# Nineteen-residue questions aside: reading a minibinder's interface with a phosphopantetheinyl transferase

The target is a 4'-phosphopantetheinyl transferase domain-containing protein from the Parcubacteria group, and the sequence used here may be just one domain of it.

Target sequence: MVGIDIIKIDRFRGFRREEYGFWRNVFTHDEWGGAFASAFPARRLAGVFACKEAVMKAVGSSYLGRFDKISVNSDTSGKPFVRLSDDDVEVSVSISHEKEYAVAFAIKIN

The site is mostly helical, with a strand and loops also contributing, and it mixes aromatic side chains with charged and polar ones. Facing it is a helical minibinder of 73 residues.

Starting binder: DYFEKLLKIMKKNLSPEQYEFGKKLLEKAAKGDSDAAFGLAIFVKSARFPDEDFEEFAELLEAFIEEVRRRNR

Folding the sequences together gives this model.
């Protein structure tokens, strides 16, 4: 299965670092911390969010609305990868940014 | 009144602190802030309301945003 998501980065410009407690069901502590340590927190949050939405579309029913089952990480080269709560499910992802938008692609491998 | 119906669903399903945060986002959306409306939708989706309550919330929010657009033409 395949999932794709596109989102305006501006959707996340109003997010504040101190508001993590309200967003912890959407973003992990590491995702949030990484975003607010970056030069452009909204851009990073948008990429993570788009990635999770793409994964939900690619995997389907048990992951729909379950942002908490998906974590977005980077390997040593900076390439994004996801960890899912189910060990049996493998998903490959890609995240891109262009001006106002973040776009993410996810493909279920198995 | 869409605003009051949306508050009722949030109050049913959110803790007091979450409710006040969601209400703040809804108040911004009522003034035409489409980014706040988007944030509210994510916030509620992530809170995992029962399916019936979430579906009703989503429908009412869409209608509410449309009403706000008509008023602010």
């Amino acid at each position: 299965m395949v999932g794709i998501d596109i989102i305006k980065i501006d959707r996340f410009r109003g997010f504040r670092r101190e508001e993590y407690g309200f967003w912890r069901n959407v973003f992990t502590h590491d995702e949030w911390g990484g975003a607010f340590a970056s030069a452009f927190p909204a851009r990073r949050l948008a990429g993570v969010f788009a990635c999770k939405e793409a994964v939900m579309k690619a995997v389907g029913s048990s992951y729909l609305g379950r942002f908490d089952k998906i974590s977005v990480n980077s390997d040593t080269s900076g390439k994004p990868f996801v960890r899912l709560s189910d060990d049996d499910v493998e998903v490959s992802v890609s995240i891109s940014h262009e001006k106002e938008y973040a776009v993410a692609f996810a493909i279920k491998i198995n | 009144d869409y605003f009051e119906k949306l508050l009722k669903i949030m109050k049913k399903n959110l803790s007091p602190e979450q409710y006040e945060f969601g209400k703040k986002l809804l108040e911004k959306a009522a003034k035409g802030d489409s980014d706040a409306a988007f944030g509210l939708a994510i916030f509620v989706k992530s809170a995992r309301f029962p399916d019936e309550d979430f579906e009703e919330f989503a429908e009412l929010l869409e209608a509410f945003i449309e009403e706000v657009r008509r008023r602010n033409r």

At the outset, binder helix 2 places F21 against target E19, F22 and W23. Helix 3 runs across the site, from D35 beside target R11, through F38, I42 and F43, to S46 beside target N25.

All structures and outcomes here are computed, not measured: each effect comes from comparing a structure predictor's interface scores. Every mutant is made from, and judged against, the best design so far, which we call the incumbent.

## The aromatic surface under helices 2 and 3

The first mutant combines F38Y and F43L, and it scores far below the starting design. Binder F38 sits among target I7, R11, F12 and F49, whereas tyrosine keeps only I7 and R11. Leucine at 43 holds on to target W23 but loses F22. Both replacements give up contact with aromatic rings, which plausibly explains the drop, though their shares cannot be separated.

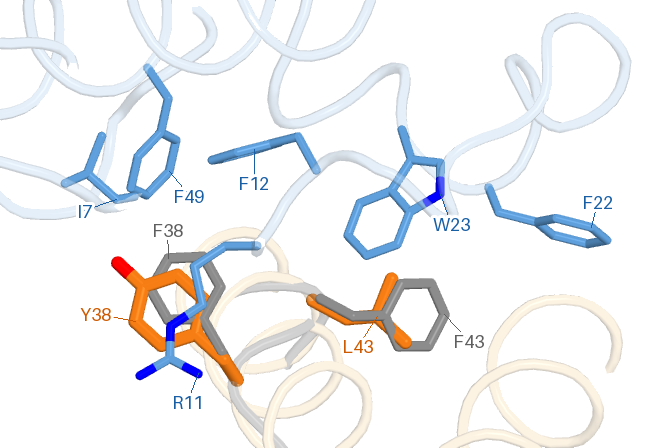
F38Y and F43L near target I7, R11, F12, F22, W23 and F49, with old side chains in gray, new ones in orange and target residues in blue. The close-ups each come from a single predicted structure, whose polar contacts are dashed; the text goes by what most predictions agree on, which may be fewer bonds.

With K24R and F38W, the design ranks better. Tryptophan reaches the same target residues as phenylalanine did, I7, R11, F12 and F49, and its larger ring system may cover them more fully. Binder position 24 has no steady contact before or after, so W38 is the likelier cause, although it is not tested alone. The gain comes even though binder D35 loses its salt bridge to target R11, and binder I42 and K45 lose touch with target V26 and F67, respectively. Both replacements enter the incumbent.

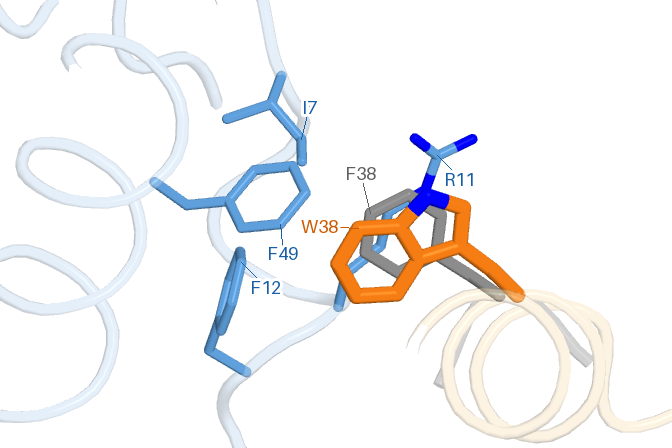
F38W beside target I7, R11, F12 and F49.

F21H, on its own, makes predicted binding far weaker. The binder's phenylalanine lies against target E19, F22 and W23, but with histidine the model cannot place the binder with confidence. Histidine is aromatic too, yet smaller and much more polar, which suggests that this spot needs a nonpolar face. F21 stays.

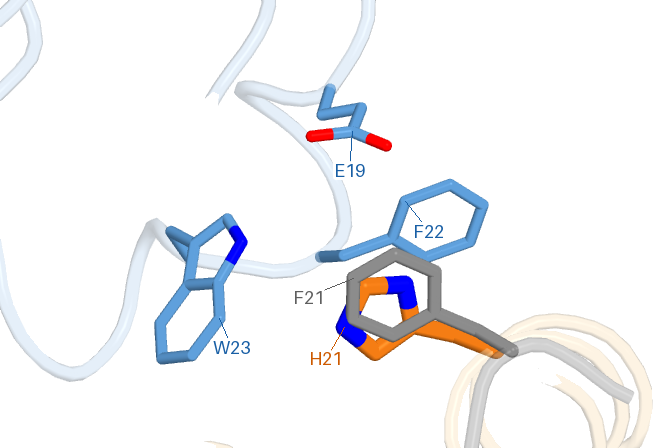
F21H with target E19, F22 and W23.

Next comes I42V, which scores about level with the incumbent. Valine is a methylene group shorter than isoleucine and still meets target W23 and F49. Either branched, nonpolar side chain seems adequate here, and with nothing gained, I42 remains.

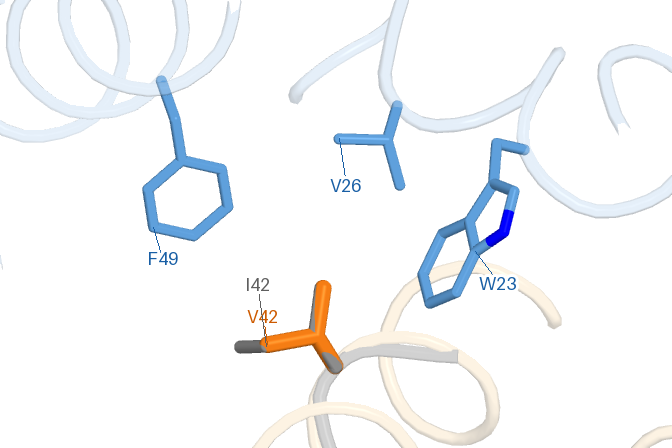
I42V among target W23, V26 and F49.

## Around the edges: target R66, F22 and R11

Pairing G39A with R48G leaves the ranking essentially unchanged. Alanine's methyl group turns a marginal contact with target W23 into a closer one. Glycine in the binder's loop removes a positive charge near target R66, but also the contact that R48 made with that residue. These effects may be small or may cancel, and neither replacement is kept.

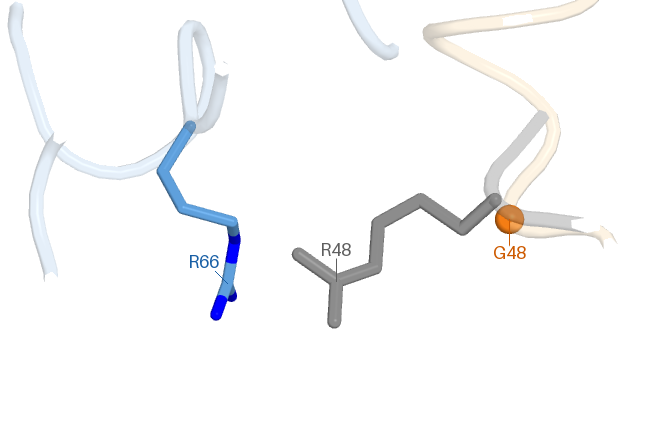
R48G next to target R66.

Q18E also ties with the incumbent. Glutamine on binder helix 2 only grazes target F22, while the similarly shaped glutamate rests against it. Closer contact at this position is evidently not sufficient for a gain, and Q18 stays in place.

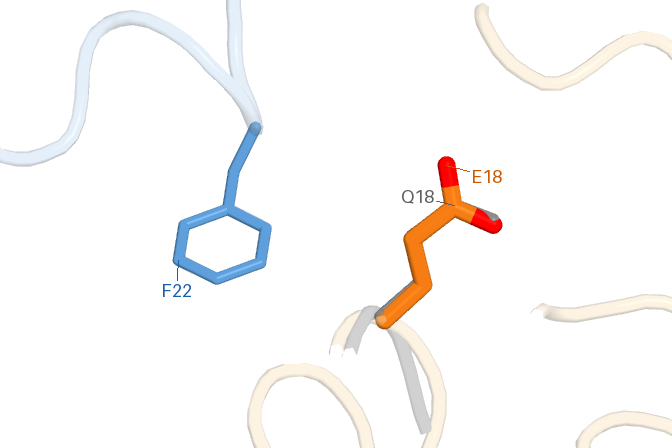
Q18E next to target F22.

The D35N mutant is superior by the score. In the incumbent, aspartate lies against target R11 without a salt bridge. Asparagine keeps that contact, adds a hydrogen bond to R11, and reaches target D10, hydrogen bonding to its backbone. An amide can donate hydrogen bonds, which a carboxylate cannot, and it brings no negative charge toward the acidic D10. Either feature could explain the gain, which belongs to this replacement alone. N35 is carried forward.

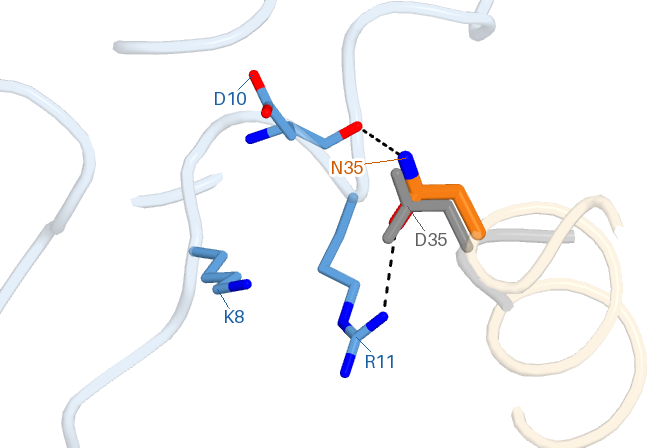
D35N near target K8, D10 and R11.

Shortening an acidic side chain on helix 2 with E17D makes no real difference to the score. Both versions merely brush target F22. The hydrogen bond from binder N35 to target R11 disappears without apparent cost, a sign that this bond may matter little. The incumbent keeps E17.

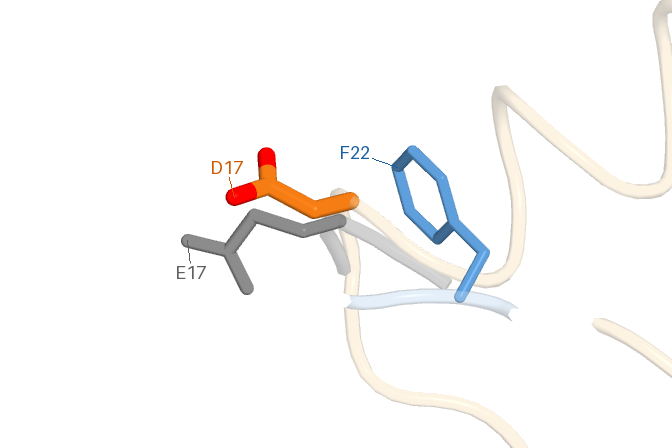
E17D beside target F22.

## Facing target E19, F22 and W23

A mutant carrying F21R and G39A ranks far worse. Arginine forms a salt bridge with target E19 and still touches F22, but it loses W23. Binder A39 moves up against W23 and binder L25 gains contact with F22, without rescuing the design. Since G39A appeared earlier in a neutral pair, F21R is the main suspect: a charge pair seems a poor trade for a ring lying against the target's aromatics. Both are dropped.

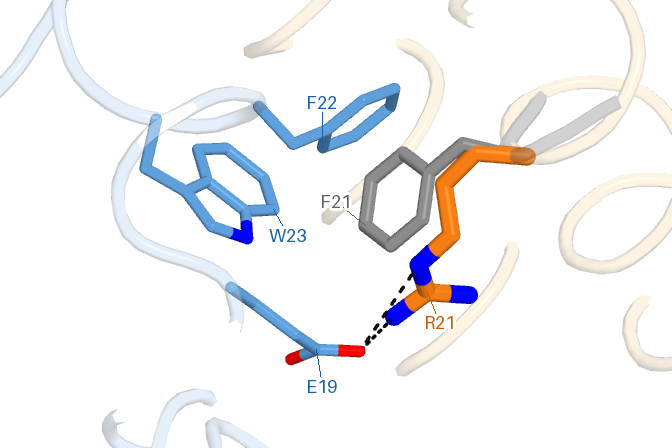
F21R with target E19, F22 and W23.

Q18H, A47Q and E66A together score above the incumbent. Histidine sets a flat ring against target F22, which glutamine only skimmed. Binder Q47 lightly touches target F22 as well as N25, already within slight reach of the alanine. Binder position 66, on helix 4, has no steady target contact either way, and the bond from binder N35 to target R11 is again absent.

Ring-to-ring contact at 18 is an appealing explanation, but no mutant separates these replacements. All three join the incumbent.

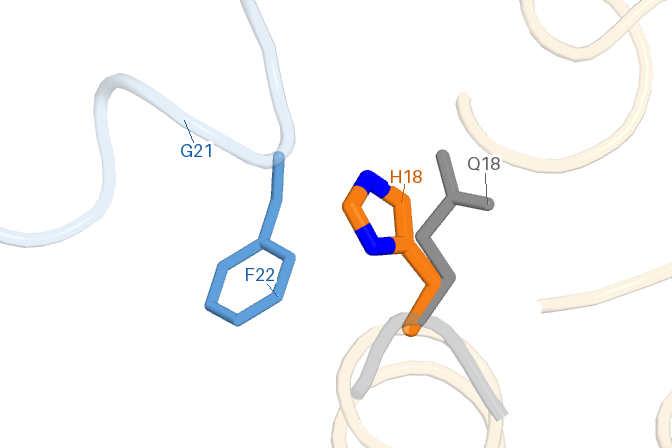
Q18H near target G21 and F22.

## Along helix 3 and across to helix 2

Combining W38F with K45A gives weaker predicted binding. Phenylalanine still meets target I7, R11, F12 and F49, while alanine gives up the lysine's faint contact with target G65. Binder N35 even regains its hydrogen bond to target R11. The result fits the idea that tryptophan fills its spot better, though K45A may share the blame. W38 and K45 both remain.

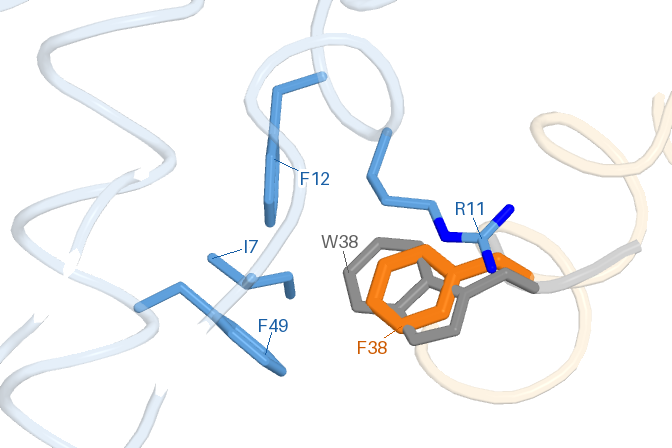
W38F beside target I7, R11, F12 and F49.

The combination H18V, F43V and K45H is far inferior by the score. Valine at 18 has no steady contact with the target, and valine at 43 keeps W23 only, so target F22 loses both of these binder rings. Histidine at 45 stays at the margin of target G65. Elsewhere, binder F21 slips away from target E19, while N35 adds a hydrogen bond to target D10. Uncovering F22 is a plausible cause of the fall, and the incumbent stands.

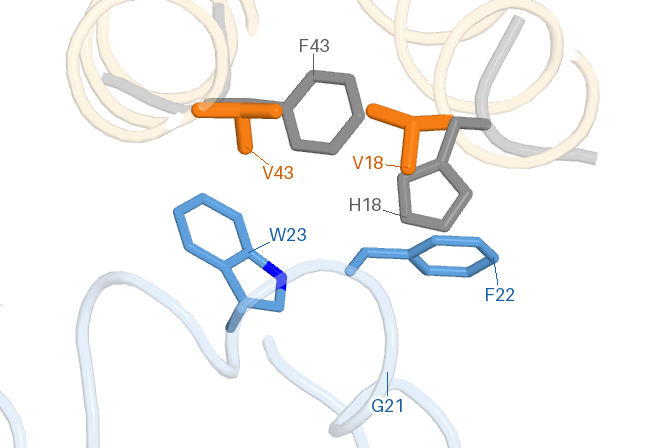
F43V and H18V near target G21, F22 and W23.

I42V, now tried in the newer background, again ranks about the same. Contacts with target W23 and F49 persist, supporting the view that position 42 tolerates a slightly smaller nonpolar group. Isoleucine is retained.

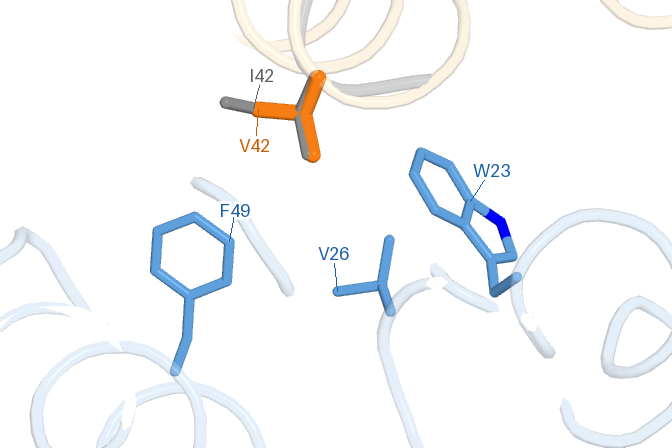
I42V with target W23, V26 and F49.

The single replacement H18W scores below the incumbent. Tryptophan lies against target F22 just as histidine does, so the contacts do not explain the loss. The bulkier ring may fit this edge less comfortably, and H18 stays.

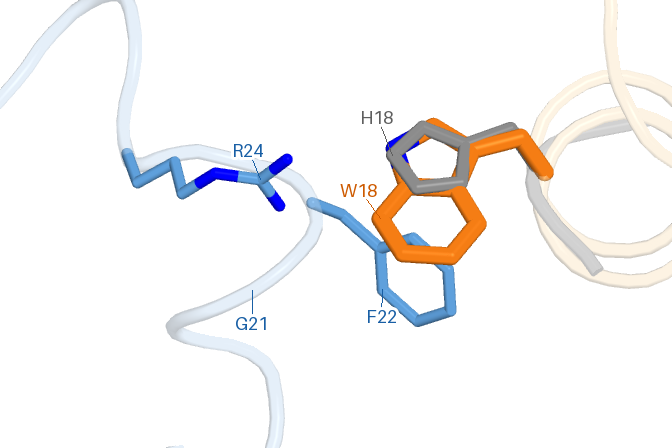
H18W near target G21, F22 and R24.

With R24H, K45I and S46D, predicted binding is far weaker. In the incumbent, binder R24 and K45 make only glancing contact with target F22 and G65, respectively, while S46 has a backbone hydrogen bond with target N25. The mutant yields no reliable binding geometry, so there are no new contacts to read. A charged aspartate close to N25 could be disruptive, but the other replacements could also disturb the fold or the fit. None is adopted.

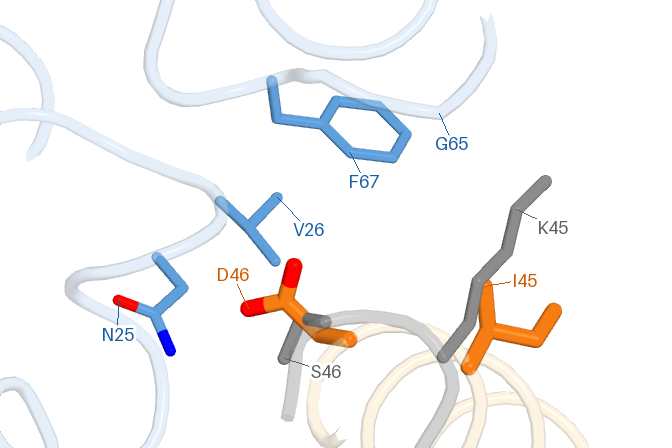
S46D and K45I near target N25, V26, G65 and F67.

## From target D10 across the aromatic patch

N35D together with F43Y ranks worse. Aspartate still lies against target R11 but loses the hydrogen bond to the backbone of target D10. Tyrosine keeps the contacts with target F22 and W23, although binder I42 loses W23. Reversing the earlier gain at 35 could account for the whole decline, so this mutant says little about tyrosine at 43. The incumbent is unchanged.

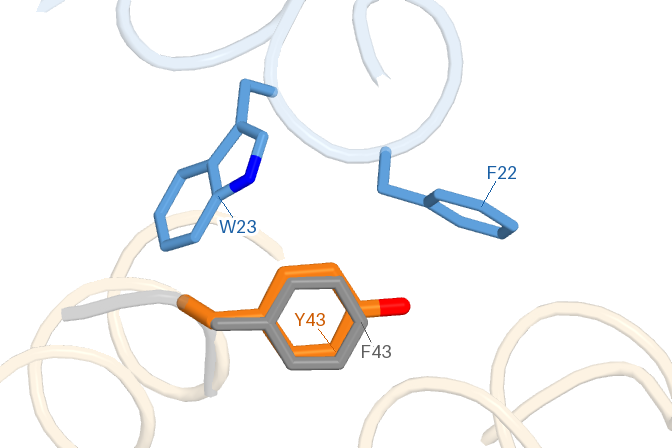
F43Y beside target F22 and W23.

The pair W38Q and I42V falls far below the incumbent's score. Glutamine touches only target R11, abandoning I7, F12 and F49. The surrounding interface shifts as well: binder V42 adds target R11 and F12 to its contacts, and binder K45 forms a salt bridge with target E53. Meanwhile, binder N35 loses target D10 and R11, and binder R48 leaves target R66.

Because I42V alone is neutral in this same background, the evidence points to W38Q. A flexible polar side chain appears unable to stand in for the broad ring, and the pair is discarded.

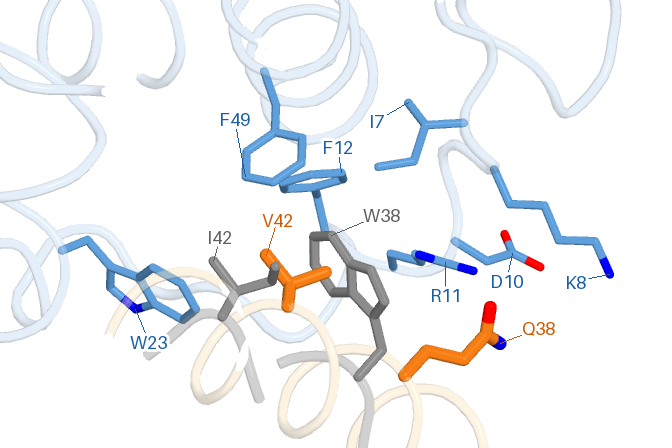
I42V and W38Q among target I7, K8, D10, R11, F12, W23 and F49.

Introducing F21D, N35Y and I42N produces a design that is far inferior by the score. The model finds no placement it trusts. F21D and I42N put polar groups where nonpolar ones met target W23 and its neighbors, while N35Y removes the amide that bonded to the backbone of target D10. Any of these could do harm, and the incumbent takes none of them.

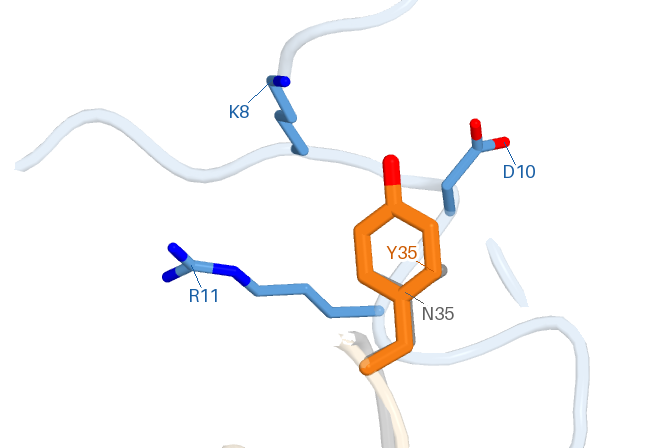
N35Y near target K8, D10 and R11, with the mutant laid onto the incumbent's pose.

For F21K with F43L, predicted binding is much weaker. Lysine behaves as arginine did, forming a salt bridge to target E19 and touching F22 while losing W23. Leucine at 43 keeps both F22 and W23 this time. That makes the lost ring at 21 the more visible cause, although leucine may contribute. Neither replacement is kept.

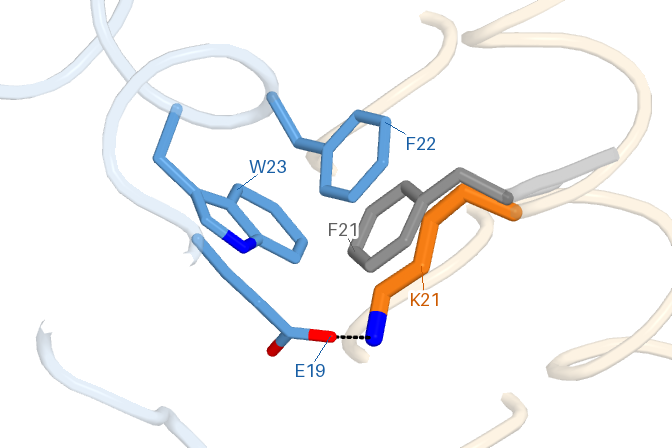
F21K with target E19, F22 and W23.

## The whole interface

The best design overall carries Q18H, K24R, D35N, F38W, A47Q and E66A. It ranks far better than the starting design, and its interface is predicted with confidence.

Final binder: DYFEKLLKIMKKNLSPEHYEFGKRLLEKAAKGDSNAAWGLAIFVKSQRFPDEDFEEFAELLEAFIAEVRRRNR

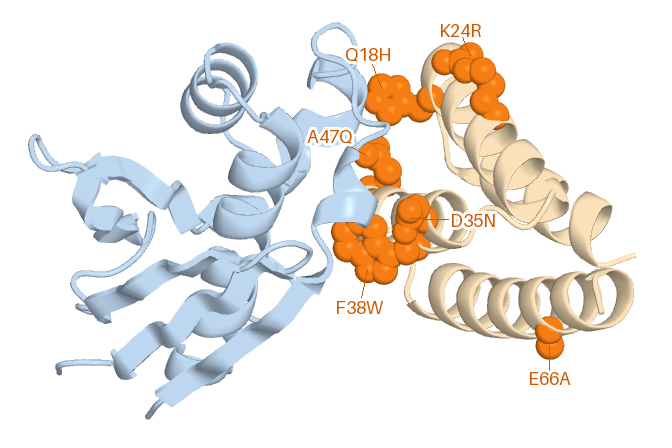
The final complex, with the target in pale blue, the binder in pale orange and side chains that differ from the start as orange spheres.

The predictions favor a binder that covers the target's aromatic residues with nonpolar surface. Binder position 21 does best as phenylalanine, spanning target E19, F22 and W23. Position 38 favors a large ring against target I7, R11, F12 and F49, with tryptophan in the best designs. Position 42 accepts isoleucine or valine against target W23 and F49. Phenylalanine at 43, touching target F22 and W23, is the safest choice, though its alternatives appear only alongside other replacements.

At the edges, the predictions prefer asparagine to aspartate at binder position 35, where it can hydrogen bond to the backbone of target D10. Histidine at 18 is preferred to tryptophan beside target F22. Serine at 46, with its backbone hydrogen bond to target N25, is prudent to keep, while the separate value of binder R24, Q47 and A66 is unresolved.

What the predictions disfavor is polar or charged side chains at binder positions 21 and 38, and combinations that strip rings away from target F22. Above all, they argue against giving up aromatic contact for a salt bridge to target E19.